# Designing a nanobody against a Bragavirus protein

The target is the phage ABA sandwich domain-containing protein from Bragavirus.

Target sequence: MISAESVFELNKKVAKKLGLDVVCFRHNFEIRERGSWTIFNPCFNVSQAWDIMYKHNISINFEEGISPAAFKNLKHTAHNVFTFDLEASHENALIAAMLVFVGE

Starting nanobody, numbered sequentially: EVQLVESGGGLVQPGGSLRLSCTASGMIGIISYAGWYRQAPGNQRELAATIIGDDLTVYADSVKGRFTISRDKNTVYLQMNSLKPEDTAVYYCHLAISDDNDNDYDYWGQGTQVTVSS

The predicted pose of the binder on its target:
Amino acid sequence: MISAESVFELNKKVAKKLGLDVVCFRHNFEIRERGSWTIFNPCFNVSQAWDIMYKHNISINFEEGISPAAFKNLKHTAHNVFTFDLEASHENALIAAMLVFVGE
Amino acid sequence: EVQLVESGGGLVQPGGSLRLSCTASGMIGIISYAGWYRQAPGNQRELAATIIGDDLTVYADSVKGRFTISRDKNTVYLQMNSLKPEDTAVYYCHLAISDDNDNDYDYWGQGTQVTVSS
């Protein structure tokens, strides 16, 4: 079971790294952008996650029988040789992607 | 006032294990996320492991499968198994603690030396 509080903390860290002006509501684990008043939840909002992944060079790998993995700055450097700055896995692929986005 | 108490470092042979711990006392607020960073001589400080909330973890590729970060309320742990000479570094605990407005404040430990040597 995915913890709503842990997702809230991750989304908050994502918003902070993006420099978004947000309001956090801890009682229901909700984050909203102050200008548009839209819910900010890239861990479950594909459009928000896609934009972040595209702009920040984050890849997702899906393999049968294992949890999705995300990679920050995946590069092909030689035949069958890949490097990356960070990797995270989670059953929710968007959570994996946001974990590597906020990771340093 | 928040105080971090770190323990668990030391000298160990290759293949050995150590368990680092970091306890926050005097804390007002909630640990939003925490991590262990390390710095070897001549290198930049790098992330080893982080835990967001209670259960979302990220590991550096160099320690994955060997290190495990975990948390029990105000204590953050790093279990370090199958240690290699390359793991020799000063390890720093990092805590991000949220106030009533969900503003995060960063706290760093003094650093704990881990030496893996024959």

All structures and outcomes here are computed rather than measured, and real binding may differ.

## CDR1 and CDR2 along the target's first helix

What is modeled first is S32D, and it appears to impair binding severely. Binder S32 hydrogen-bonds to target E9, whereas the variant cannot be placed reliably. Repulsion between aspartate and E9 is a plausible cause, and S32 stays.

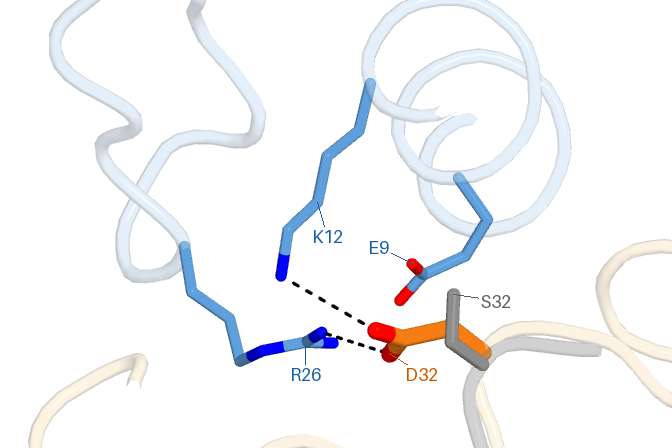
S32D near target E9, K12 and R26, with the old side chain gray, the new one orange and target residues blue. Throughout, dashed lines are the polar contacts of just the one model drawn; the text follows the consensus of the predictions, so the two can differ.

What S32G and I52Y do together, basically, is reduce predicted binding. Glycine gives up the hydrogen bond to target E9. Tyrosine keeps isoleucine's packing against target E9 and L10 and also reaches K13 and L99, but framework contacts are lost elsewhere. The two effects cannot be separated, and neither change is kept.

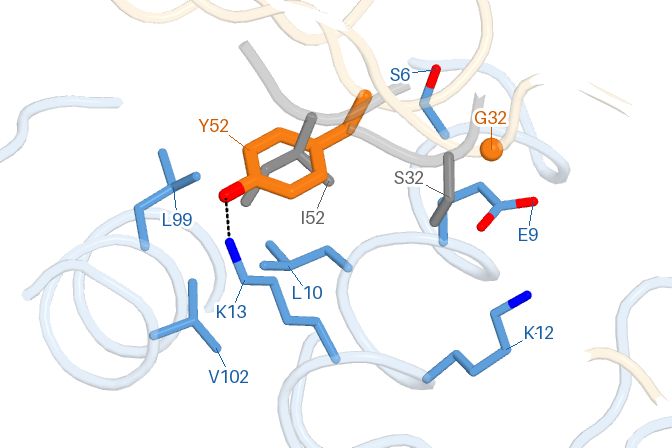
I52Y and S32G with target E9, L10, K13 and L99.

The Y33F variant is predicted to bind less avidly than the parent sequence. Phenylalanine still rests against target K13 but cannot hydrogen-bond to it. Since only a hydroxyl is removed, that bond probably matters, and Y33 remains.

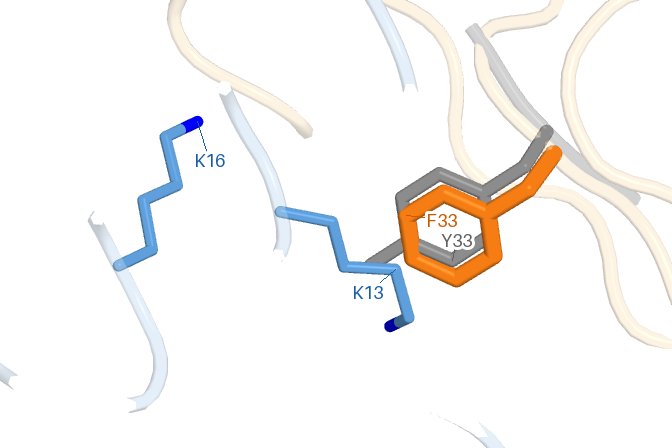
Y33F beside target K13 and K16.

Modeled next is I52Y with D104E, which appears to impair binding greatly and is dropped. In the parent sequence, I52 lies against target E9 and L10, and D104 in CDR3 forms a salt bridge with target K12. With both side chains enlarged there is no dependable pose, so contacts cannot explain the loss.

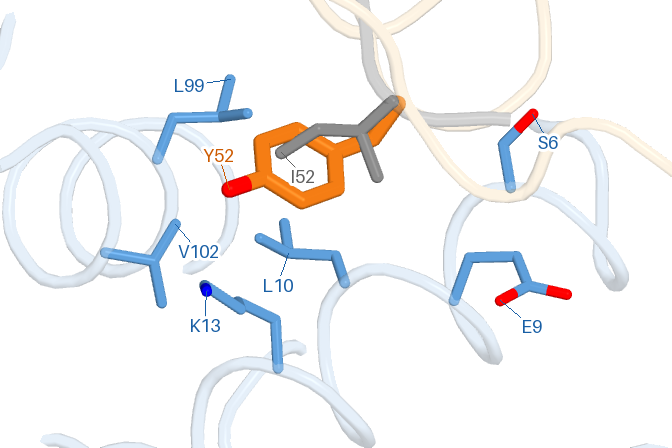
I52Y among target E9, L10, K13 and L99.

## Around the target's charged side chains

What D104S does, in the model, is reduce binding. Serine only grazes target K16, the salt bridge to target K12 disappears, and binder D102 leaves target F8. A negative charge seems useful beside these lysines, so aspartate is retained.

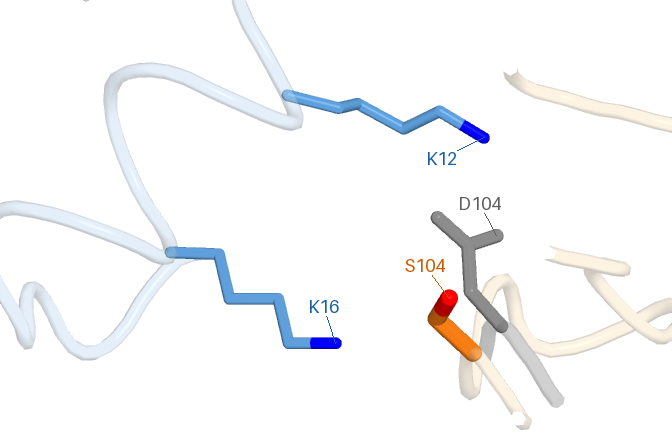
D104S near target K12 and K16.

The S32K variant is expected to bind far less avidly than the parent sequence. Lysine replaces serine's hydrogen bond with salt bridges to target E5 and E9, but also approaches the positive target R26. Binder I30 loses contact with that arginine, and binder D54 loses its backbone bond to target S6. These costs may outweigh the new charge pairs, and the change is discarded.

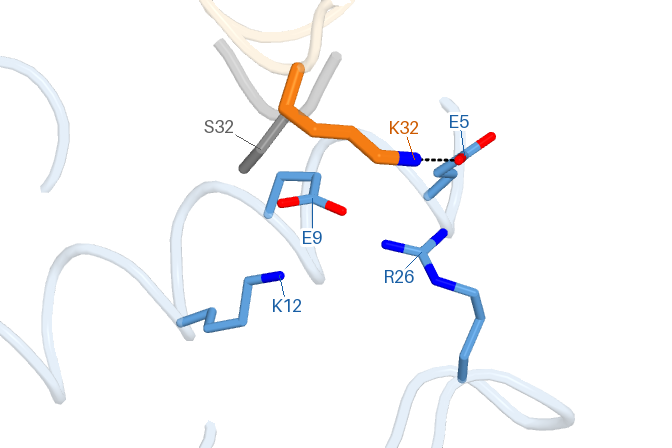
S32K with target E5, E9 and R26.

## The CDR loops and the target's N-terminal region

What is modeled here is I30D with D55E, and it appears to enhance binding. In CDR1, position 30 gives up its packing on target R26 and finds no stable partner. In CDR2, the longer glutamate keeps the hydrogen bond to target S6, lies against I2 and S6, and bonds to both the side chain and backbone of S3. Extra reach may explain the gain, though neither change is tested alone. Both enter the parent sequence.

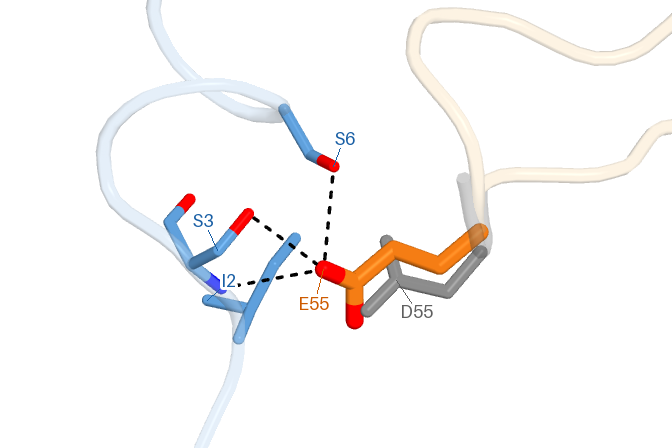
D55E beside target I2, S3 and S6.

The basic effect of Y33T with G53N is to boost predicted binding. Binder Y33 by now only leans on target K13, whereas threonine also hydrogen-bonds to it. Binder G53 hardly meets the helix, while asparagine covers target E5, S6 and E9 and bonds to S6. Binder S32 loses its bond to target E9, but the trade seems worthwhile, and both changes are carried forward.

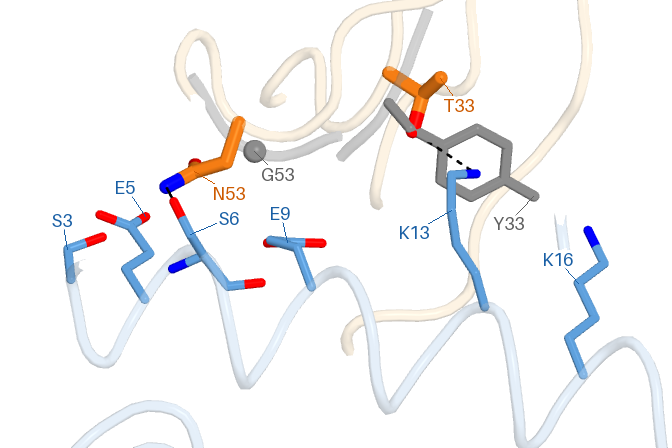
G53N and Y33T with target E5, S6, E9 and K13.

## CDR2 at the hydrophobic patch, CDR3 at the basic patch

The variant with N53H and L56E is predicted to bind far less avidly than the parent sequence, and is dropped. No reliable complex emerges. Binder L56 normally nestles among target I2, S6, L10 and L99, a mostly nonpolar site where burying a charge should be costly. Histidine may also disrupt the asparagine's fit against the helix.

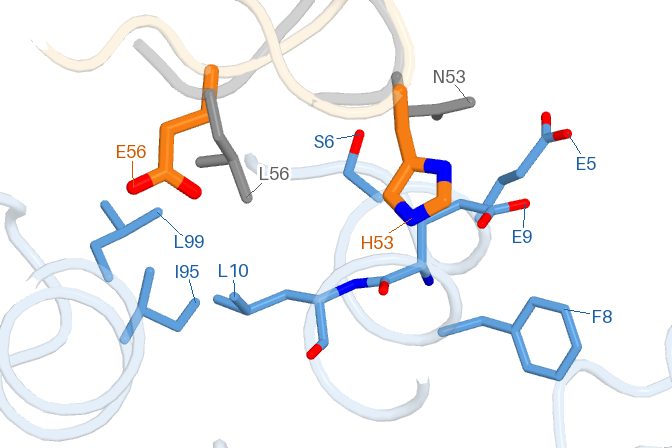
L56E and N53H laid onto the parent's pose, near target S6, E9, L10 and L99.

I52Y with D104E is modeled again, on the current parent sequence, and appears to impair binding sharply. Tyrosine exchanges target E9 for L99 and V102. Glutamate pairs with target K13, giving up aspartate's salt bridge to K12 and backbone bond to K16. Binder T33 and N53 lose packing while the framework gains bonds, suggesting a shift in how the nanobody sits. Neither change stays.

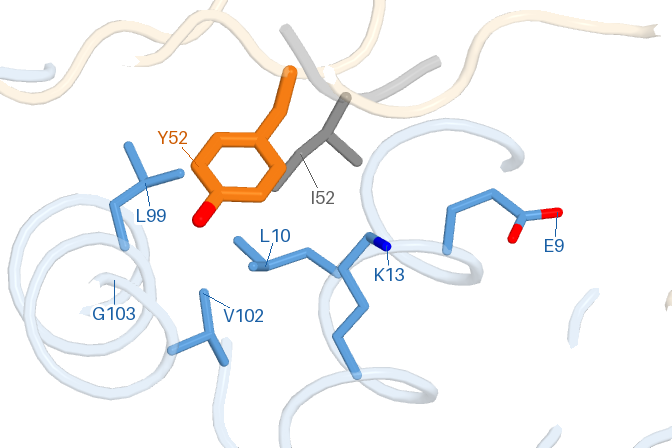
I52Y with target K13, L99 and V102.

What L56R and D102Y do is greatly reduce predicted binding, leaving no trustworthy pose. Arginine brings charge to the leucine's nonpolar site. Tyrosine removes the CDR3 carboxylate that bridges to target K12 and R26, from a residue that also fits against F8 and C24. Either change could be responsible, and both are set aside.

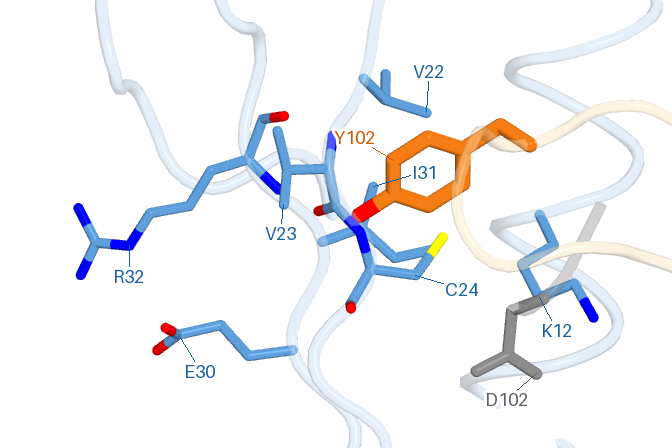
D102Y laid onto the parent's pose, near target K12, C24 and R32.

The Y59S variant is expected to bind about as well as the parent sequence. Both side chains merely brush target L86 and E87, so the ring at this end of CDR2 probably contributes little. The parent sequence keeps Y59.

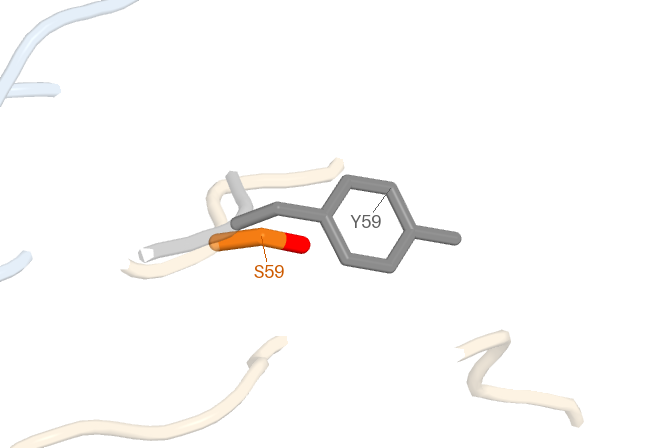
Y59S, with no target residue close enough to draw.

What is modeled in this case is L56Y, and it appears to impair binding strongly. Tyrosine hydrogen-bonds to target S6 and touches H90 and L99, but loses leucine's contacts with I2 and L10. Binder T33, I52 and N53 also shed packing. The site seems poorly shaped for a large polar ring, and leucine stays.

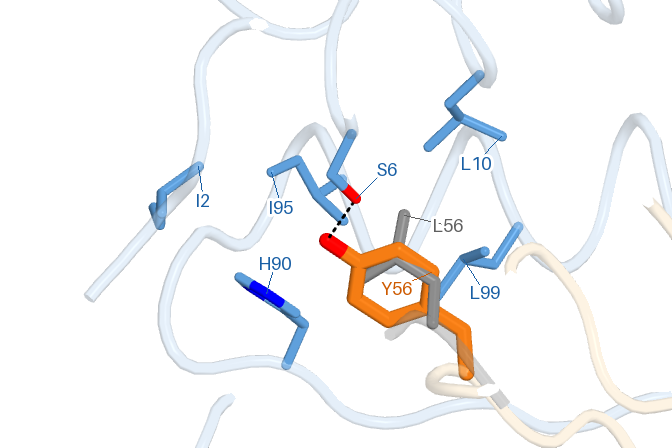
L56Y among target I2, S6, L10, H90 and L99.

## The helix-facing loops and their neighbors

Together, S32N and D104N cut predicted binding by a large margin. Binder N32 gains packing on target E9 and a bond to K13, both of which serine only skims here. Neutral binder N104, however, loses the salt bridge to target K12 and the backbone bond to K16. This agrees with D104S, although position 32 may share the blame. The pair is not kept.

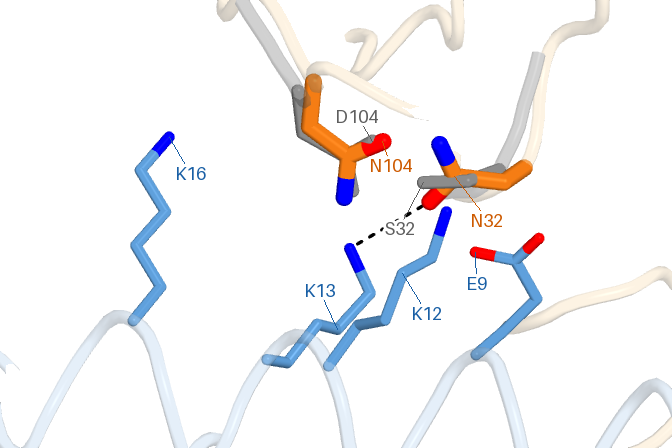
D104N and S32N with target E9, K12, K13 and K16.

The T57G variant is predicted to bind much less avidly than the parent sequence. Threonine scarcely reaches target L99 and glycine has no lasting contact, so direct interactions do not explain this. Elsewhere, binder N53 leaves target E9, and binder D102 and D104 lose backbone hydrogen bonds. Glycine may loosen CDR2, and T57 remains.

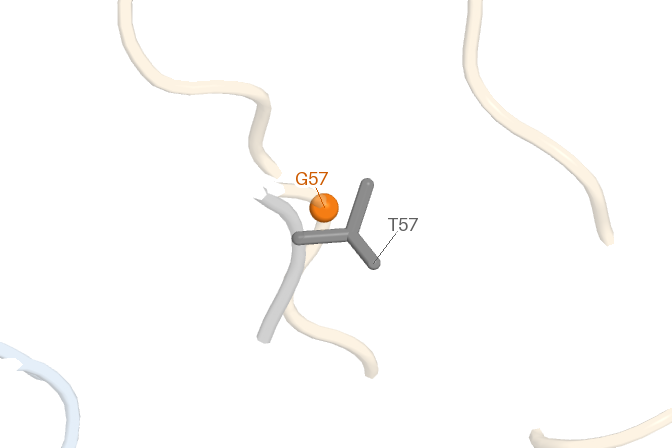
T57G, with no target residue near enough to show.

When S32L and L56M are modeled together, they appear to impair binding severely, and no dependable pose forms. Leucine puts a greasy side chain beside target E9 and K13, while flexible methionine replaces the branched leucine at the hydrophobic patch. Their separate costs are unknown, and both are dropped.

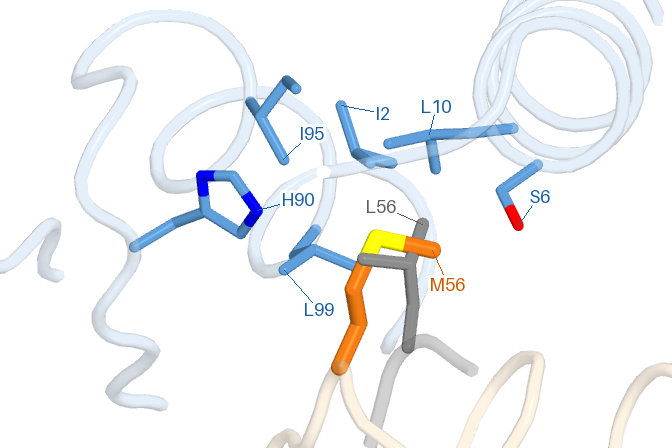
L56M near target I2, L10 and L99.

What T33S does, basically, is boost predicted binding. Serine gives up threonine's packing on target K13 but preserves the hydrogen bond, and neighboring binder S32 now bonds to target E9 and K13. Removing a methyl group may let CDR1 settle against the helix. The change is kept.

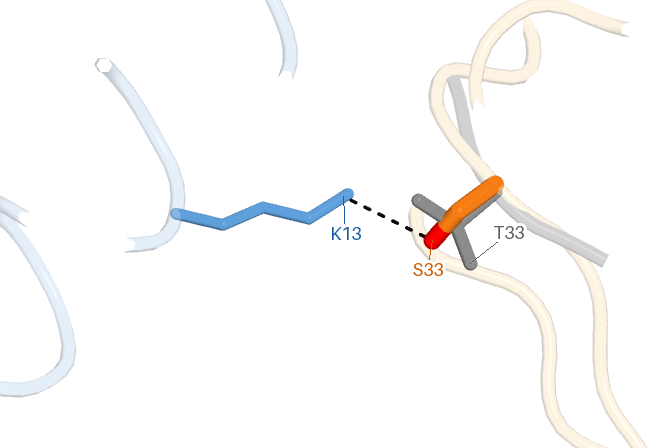
T33S beside target K13.

## The interface as a whole

The best design carries I30D, Y33S, G53N and D55E. It is predicted to bind far better than the starting nanobody, and its interface is modeled with confidence.

Final sequence: EVQLVESGGGLVQPGGSLRLSCTASGMIGDISSAGWYRQAPGNQRELAATIINDELTVYADSVKGRFTISRDKNTVYLQMNSLKPEDTAVYYCHLAISDDNDNDYDYWGQGTQVTVSS

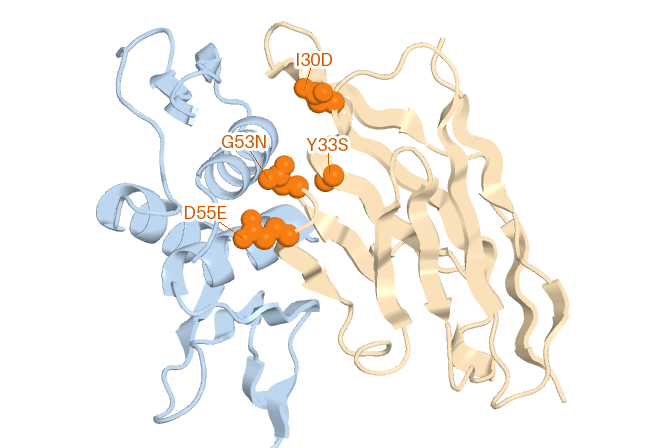
The final complex, with the target pale blue, the binder pale orange and side chains that differ from the start as orange spheres.

Along the target's first helix, the predictions favor small hydroxyl side chains at binder positions 32 and 33, hydrogen-bonding to target E9 and K13. Toward the N-terminus they favor polar side chains with enough reach for target S3 and S6, here binder N53 and E55, although each is introduced alongside another change.

The target's nonpolar surface, including I2, L10, L86 and L99, suits the branched aliphatic binder residues L56 and V58, with binder I52 lying against the helix nearby. Its basic residues K12, K13, K16 and R26 pair with the CDR3 aspartates D102, D104 and D106, while framework K64 pairs with target E87.

The predictions argue against charge or bulk at binder position 32, replacing L56, glycine at 57, and removing the hydroxyl at 33 or the charge at 104. Tyrosine at 52 also fares poorly in every combination tried.